Editing a Minibinder Against a C_GCAxxG_C_C Family Protein

The target is a C_GCAxxG_C_C family protein from Betaproteobacteria, possibly one domain of it: MVDTEQIKASALDAQTRCYRKIHHDTWAFRDCLSGLLAQPGLSAETRLGVAYFGWVGALNSLRVGMAGAEETANEFLPQFRQLQKKLKVDDAMLCTSIEGDCTARTARMLQAEAALPKAPASQRPARARDVDGHQH

The starting design is a minibinder of 75 residues: MTKEELLELLEKLRNSDVQREVYEEHGGDPDKIFDFAFDIIEEAKKEFPDDTEYFEFANSIYFIAFDIIAENRQQ

Co-folded model of the target and the binder:
């Protein structure tokens, strides 16, 4: 049985620790969350909670045109979707409790995800410049 | 602000007309709008003794900051 309360608690803890980093740029936000994920012994539920917040934050940053948003979204989205599949939890189960907004927020996030270029996170140095095109 | 006043503020900020007023009051500046939101979140920290209730309030204000910017930005 998946522990959805642990997933939610992890996402809220990631928010508490890292939300102010978004004020600087999306890379600072990403680095804060990556630091949380680097800890040893994390459960899949804990990892999913952090990745969920990273996905939501990066897609919100895309909505407002923040630097680093695309790179951050491409880093967390595959992790988020893989963990969802592993734990068999859908987006509705992961919605944070925002008084009646859960369905609308999910729809906005899916729209933002669809607009995200589908380039995978580069296994090469991501800052090697796009001499032949942008990573999307 | 008291907890009750903060919860009333959250309900007001869900309104799109109020969001537009906040956007315009801060000159459409994302940094000022984030400062507005983060100040509310910080104020709430001492007014919500239950951690879950605080986190849900803070998360709501956090998303509203992005809504204020994204829904009122003209490019």
């Amino acid at each position: 049985m998946v522990d959805t309360e642990q997933i939610k608690a992890s996402a809220l803890d990631a928010q508490t620790r890292c939300y102010r980093k978004i004020h600087h740029d999306t890379w600072a936000f990403r680095d804060c969350l990556s630091g949380l994920l680097a800890q040893p012994g994390l459960s899949a539920e804990t990892r999913l909670g952090v990745a969920y917040f990273g996905w939501v934050g990066a897609l919100n940053s895309l909505r407002v045109g923040m630097a680093g948003a695309e790179e951050t979204a491409n880093e967390f989205l595959p992790q988020f979707r893989q963990l969802q599949k592993k734990l068999k939890v859908d987006d509705a189960m992961l919605c944070t409790s925002i008084e009646g907004d859960c369905t609308a927020r999910t729809a906005r996030m899916l729209q933002a995800e669809a607009a995200l270029p589908k380039a995978p996170a580069s296994q090469r140095p991501a800052r090697a410049r796009d001499v032949d095109g942008h990573q999307h | 602000m008291t907890k009750e006043e903060l919860l009333e503020l959250l309900e007001k900020l869900r309104n799109s007309d109020v969001q537009r007023e906040v956007y315009e009051e801060h000159g459409g500046d994302p940094d000022k709008i984030f400062d507005f939101a983060f100040d509310i979140i910080e104020e709430a920290k001492k007014e919500f003794p239950d951690d879950t209730e605080y986190f849900e309030f803070a998360n709501s204000i956090y998303f509203i900051a992005f809504d204020i910017i994204a829904e009122n930005r003209q490019q």

The site is mostly helical. The binder's third helix lays Phe34, Phe38 and Ile41 against a patch formed by target Tyr19, Arg20, His23 and Met66. Its fourth helix runs from target Lys8 and Leu12, past Asn60, to Arg63 and Val64. Every structure and outcome here is a computed view of this interface, not a laboratory measurement. Each mutant is made from the best binder so far, called the template, and compared with it.

The first mutant combines Phe34Tyr, Ile41Ser and Asn59Asp, and as modeled it appears to impair binding severely. In the template, Phe34 rests on target His23 and Met66, Ile41 rests on target Tyr19, and Asn59 only grazes the target. The mutant cannot be placed reliably, so its contacts are unknown. Making two packing residues more polar may be the cause, but the three edits cannot be separated.

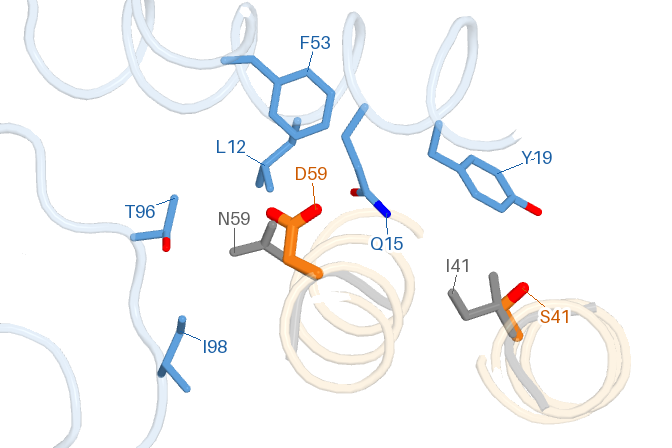
Asn59Asp and Ile41Ser, laid onto the template's pose, with old side chains gray, new ones orange, and target Leu12, Gln15, Tyr19 and Phe53 blue. In every panel, a dashed line is a polar contact in that particular model; only those that persist from model to model count as bonds in the text.

Glu42Asp with Phe63Asn makes predicted binding stronger. On the third helix, the shorter Asp42 forms a salt bridge with target Arg20, which Glu42 hardly met. On the fourth, Asn63 trades the ring's packing against target Val56, Asn60 and Arg105 for a hydrogen bond to Asn60. A small amide may suit these partly polar surroundings, though either edit could supply the gain. Both are carried forward.

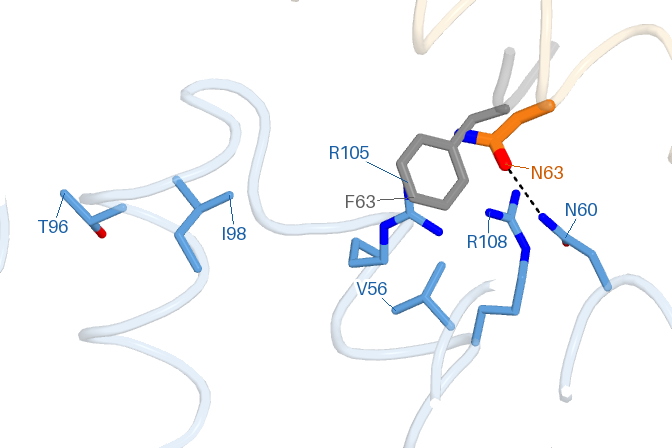
Phe63Asn beside target Val56, Asn60, Arg105 and Arg108.

Phe38His pushes predicted binding downward. Phe38, on the third helix, lies against target Tyr19 and Arg20, whereas histidine keeps only Arg20. The smaller, more polar ring probably covers this patch less well, and new packing elsewhere, on target His24 and Leu12, does not make up the difference.

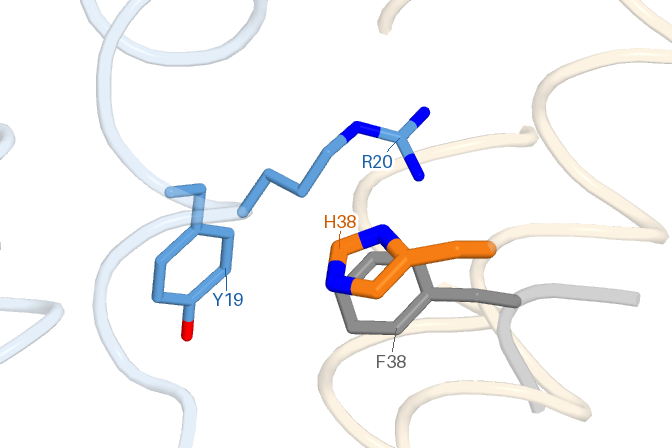
Phe38His with target Tyr19 and Arg20.

On this prediction, Phe55Leu would make binding stronger. Both side chains pack from the fourth helix against target Leu12, but Leu55 adds a backbone hydrogen bond to target Gln15, and binder Asn59 now leans on that glutamine too. Leucine remains hydrophobic while taking less room, which may let the helix settle more snugly. This mutant becomes the template.

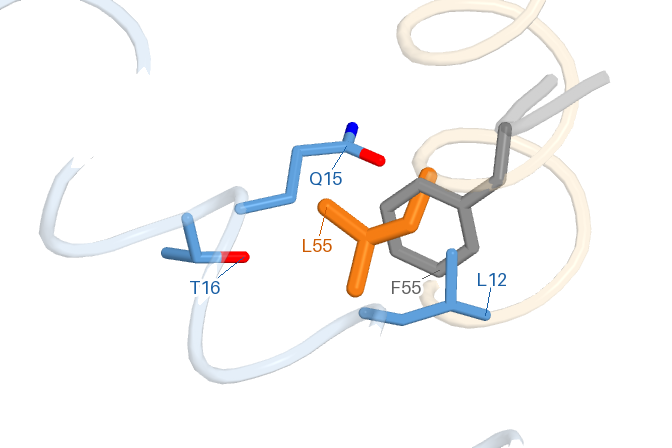
Phe55Leu among target Leu12, Gln15 and Thr16.

Modeled next are Phe38Leu, Asn59Arg and Asn63Arg, which together appear to impair binding greatly. In the template, Phe38 covers target Tyr19, Arg20 and His23, while Asn59 and Asn63 hydrogen-bond to target Glu99 and Asn60, respectively. No dependable arrangement emerges for the mutant. Losing the ring may matter, as may bringing long cations toward a face already rich in arginine.

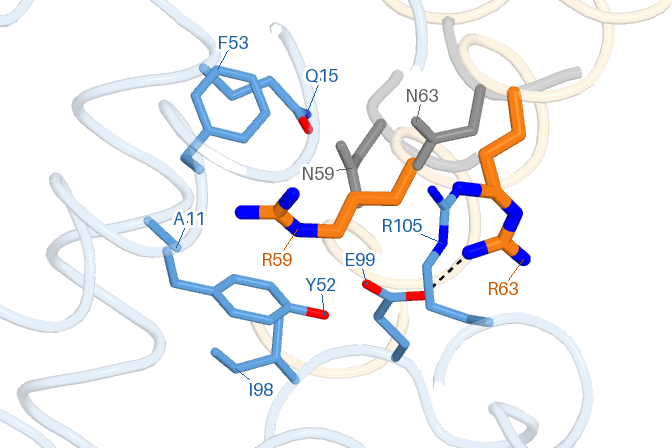
Asn59Arg and Asn63Arg near target Gln15, Phe53, Glu99 and Arg105.

Phe38His, Asp42Glu and Lys45Arg make computed binding much weaker. His38 hydrogen-bonds to target Arg20 but leaves Tyr19 and His23, Glu42 gives up the salt bridge to that arginine, and Arg45 merely brushes target Thr16. Binder Ile41 also comes off target Tyr19. The new hydrogen bond seems a poor exchange for the third helix's packing and charge pairing.

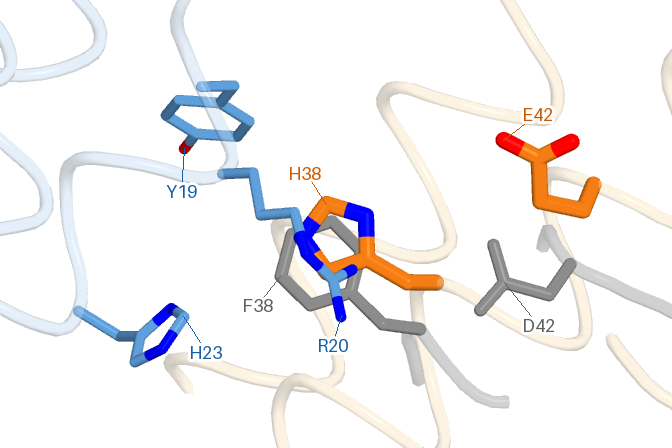
Phe38His and Asp42Glu facing target Tyr19, Arg20 and His23.

Phe38His with Asp51Pro pushes predicted binding sharply downward. His38 holds target Arg20 and His23, but both it and binder Ile41 lose target Tyr19. Position 51 has no lasting contact as either residue, so any effect of proline is probably indirect, through the backbone of the fourth helix. The loss of Tyr19 packing at position 38 is common to all three histidine mutants.

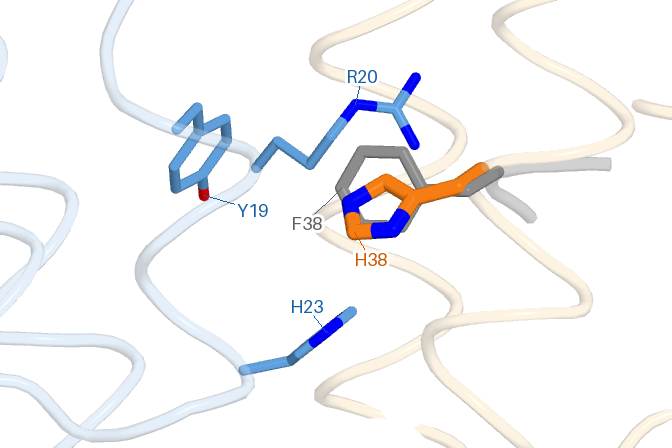
Phe38His against target Tyr19, Arg20 and His23.

On this prediction, Glu71Lys would make binding weaker. Glu71, late in the fourth helix, forms a salt bridge with target Arg63. Lysine carries the same charge as that partner and scarcely touches it, and binder Arg73 stops packing on target Val64. The lost charge pair is the simplest explanation.

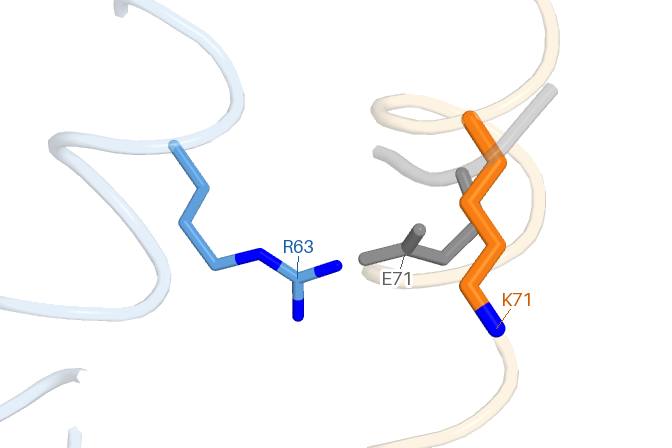
Glu71Lys opposite target Arg63.

The next mutant models Leu55Phe, Glu56Lys and Asp67Tyr, and it appears to impair binding severely. The edits restore the bulky ring near target Leu12 and remove the acids that pair with target Lys8 and Arg63. The complex is too uncertain to show new contacts, but disturbing both ends of the fourth helix plausibly unseats it.

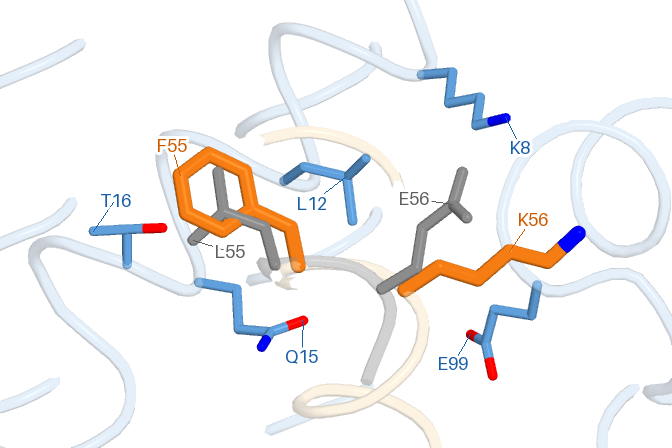
Leu55Phe and Glu56Lys near target Lys8, Leu12 and Gln15.

Glu56Lys alone makes predicted binding weaker. Glu56 lies along target Lys8 and forms a salt bridge with it, whereas Lys56 only skims target Ser97 and Ile98. Binder Arg73 again loses its packing on target Val64. Reversing the charge presumably costs a useful attraction, and the template stays unchanged.

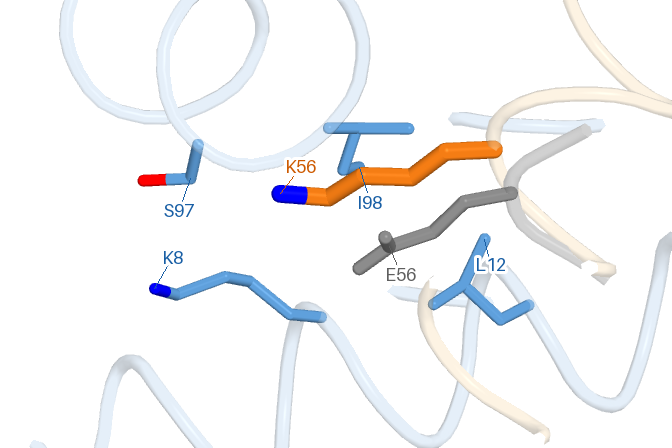
Glu56Lys with target Lys8, Leu12, Ser97 and Ile98.

Taken together, Glu56Lys, Ala58Gly and Arg73Gln push predicted binding upward. Lys56 sits near the like charge of target Lys8, and Gly58, like alanine, hardly meets target Gln15 and Tyr19. In the terminal loop, Gln73 keeps arginine's packing on target Val64 and its hydrogen bond to that residue's backbone. Elsewhere, binder Asp31 gains a hydrogen bond to the backbone of target His24 and binder Phe66 reaches target Met66, while some packing on target His23 and Gln15 lapses.

The contacts of the edited residues do not explain the gain. Since Glu56Lys alone is unfavorable, one or both companions probably outweigh it. All three edits enter the template.

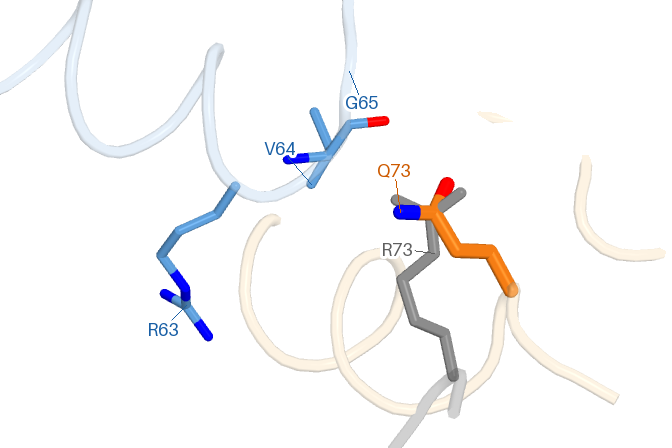
Arg73Gln beside target Arg63, Val64 and Gly65.

On this prediction, Asn63Asp with Gln73Arg would make binding much weaker. Asp63 replaces the hydrogen bond to target Asn60 with salt bridges to target Arg105 and Arg108, while Arg73 engages target Val64 as before. The binder shifts, and its Asp31 loses target His24. Salt bridges that look attractive locally may pull a binder out of position, although neither edit is isolated here.

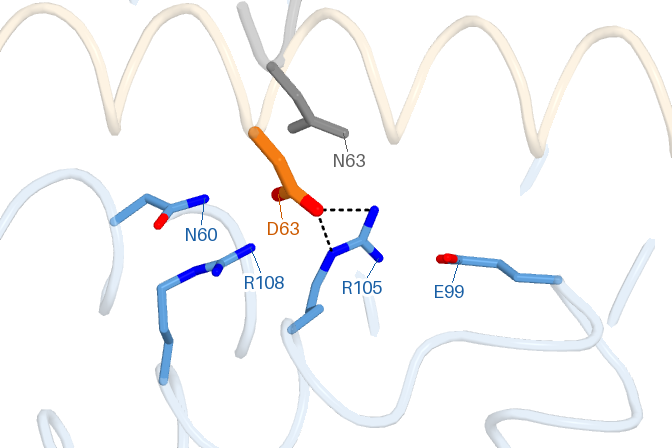
Asn63Asp among target Asn60, Glu99, Arg105 and Arg108.

Asn15Asp and Tyr54Leu, modeled together, appear to impair binding. Binder position 15 lies in a loop with no stable target contact either way. Tyr54 only grazes target Arg20, whereas Leu54 packs on target Leu12 in a shifted complex. That shift brings binder Lys45 near the like charge of target Arg20 and costs contacts with target Ile22 and His24, which probably outweighs the new packing.

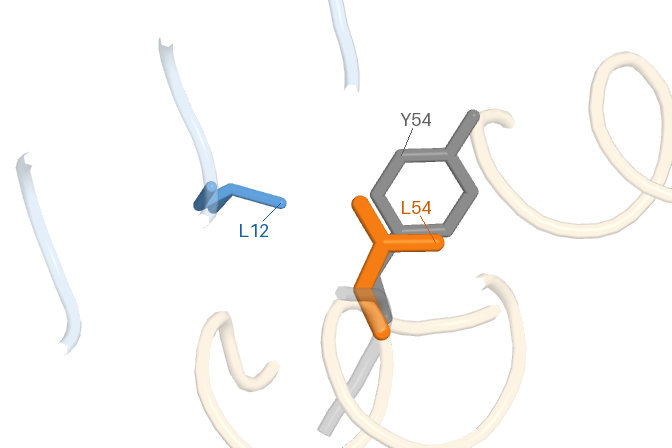
Tyr54Leu at target Leu12, with the old binder laid onto the new pose.

Asp17Glu, Asp51Pro and Thr52Asp make computed binding weaker. None of these positions holds the target steadily in the template, and Glu17 still does not. Pro51 brushes target Leu12, and Asp52 gains a salt bridge to target Lys8 but also approaches the negative target Glu5. That repulsion may contribute, as may the packing that binder Asp31 and Ile41 lose on target His24 and Tyr19.

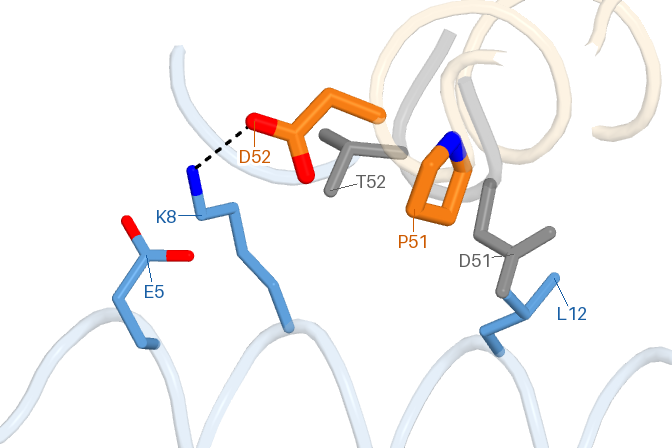
Thr52Asp and Asp51Pro near target Glu5, Lys8 and Leu12, with the old binder laid onto the new pose.

Leu55Phe by itself pushes predicted binding steeply downward. The ring spreads over target Ala11, Leu12, Gln15 and Ile98, but the backbone hydrogen bond to Gln15 disappears. Farther away, binder Asp31 loses its bond to the backbone of target His24, and binder Phe34 leaves target Ile22. A larger side chain can evidently touch more of the target while seating the whole binder less well.

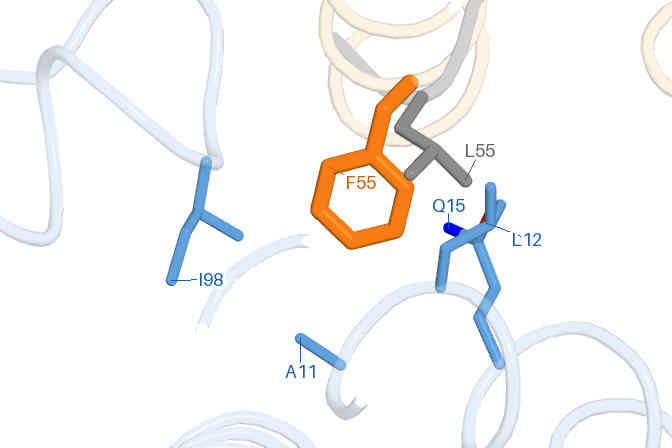
Leu55Phe among target Ala11, Leu12, Gln15 and Ile98, with the old binder laid onto the new pose.

On this prediction, Glu71Asn would make binding weaker. The salt bridge to target Arg63 gives way to a glancing contact from the shorter, neutral amide. Since lysine also does worse here, losing the acid seems sufficient to do harm, even without repulsion.

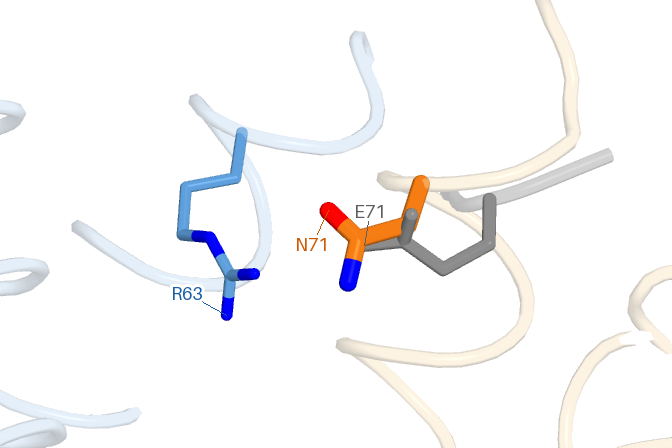
Glu71Asn opposite target Arg63.

What is modeled in this case is Phe38Tyr with Ile41Val and Asp42Glu, and it appears to impair binding greatly. Tyr38 hydrogen-bonds to target Arg20 but gives up Tyr19 and Ile22. The shorter Val41 no longer holds target Tyr19, and Glu42 loses the salt bridge to target Arg20. The binder shifts, releasing Asp31 from target His24. Each edit is chemically conservative, yet together they seem to undo the fit of the third helix.

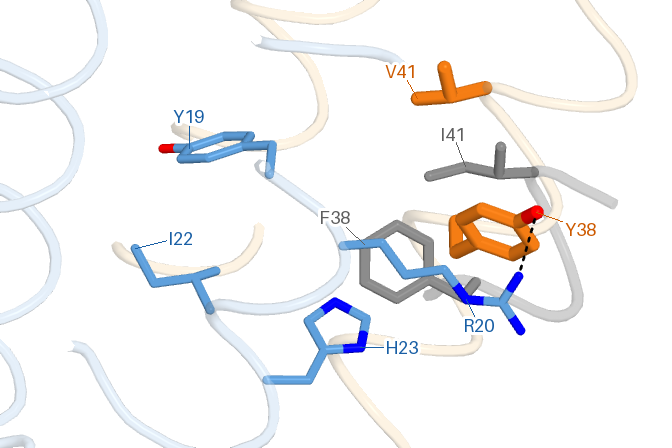
Phe38Tyr and Ile41Val facing target Tyr19, Arg20, Ile22 and His23.

The best design overall carries Glu42Asp, Phe55Leu, Glu56Lys, Ala58Gly, Phe63Asn and Arg73Gln. It is predicted to bind far better than the starting design, and its interface is modeled with confidence.

Its sequence is: MTKEELLELLEKLRNSDVQREVYEEHGGDPDKIFDFAFDIIDEAKKEFPDDTEYLKFGNSIYNIAFDIIAENQQQ

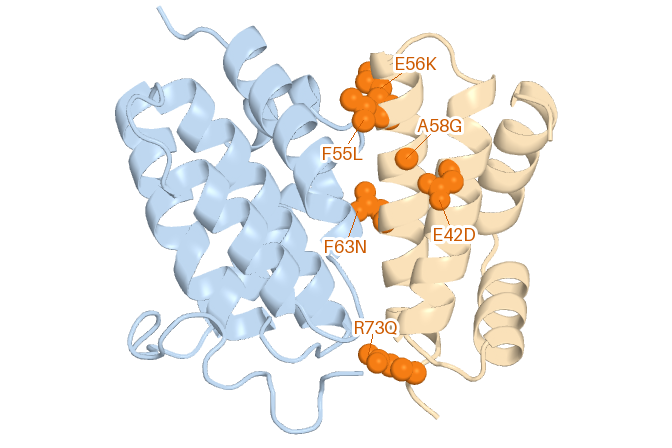
The whole final complex, with the target pale blue, the binder pale orange, and side chains that differ from the start as orange spheres.

The predictions favor a binder that covers target Tyr19 and Ile22 with hydrophobic side chains, supplied here by Phe34, Phe38, Ile41, Tyr62 and Phe66. Single edits support phenylalanine over histidine at binder position 38, and leucine over phenylalanine at 55, against target Leu12. Binder Tyr62 and Phe66, like Ile69 and Ala70 against target Val64 and Arg63, are never edited, so their value is inferred from contacts alone.

Around this core, the predictions favor acids facing target Arg20 and Arg63: Asp42 for the former, and Asp67 and Glu71 for the latter, with the clearest evidence for Glu71. Neutral amides at binder positions 63 and 73 hydrogen-bond to target Asn60 and the Val64 backbone, though their support comes from combined edits. Binder Lys56 appears merely tolerated, since glutamate does better in the direct comparison. The changes to avoid are added bulk at 55, loss of the acid at 71, and edits that gain local contacts while drawing the third helix off target Tyr19 or His24.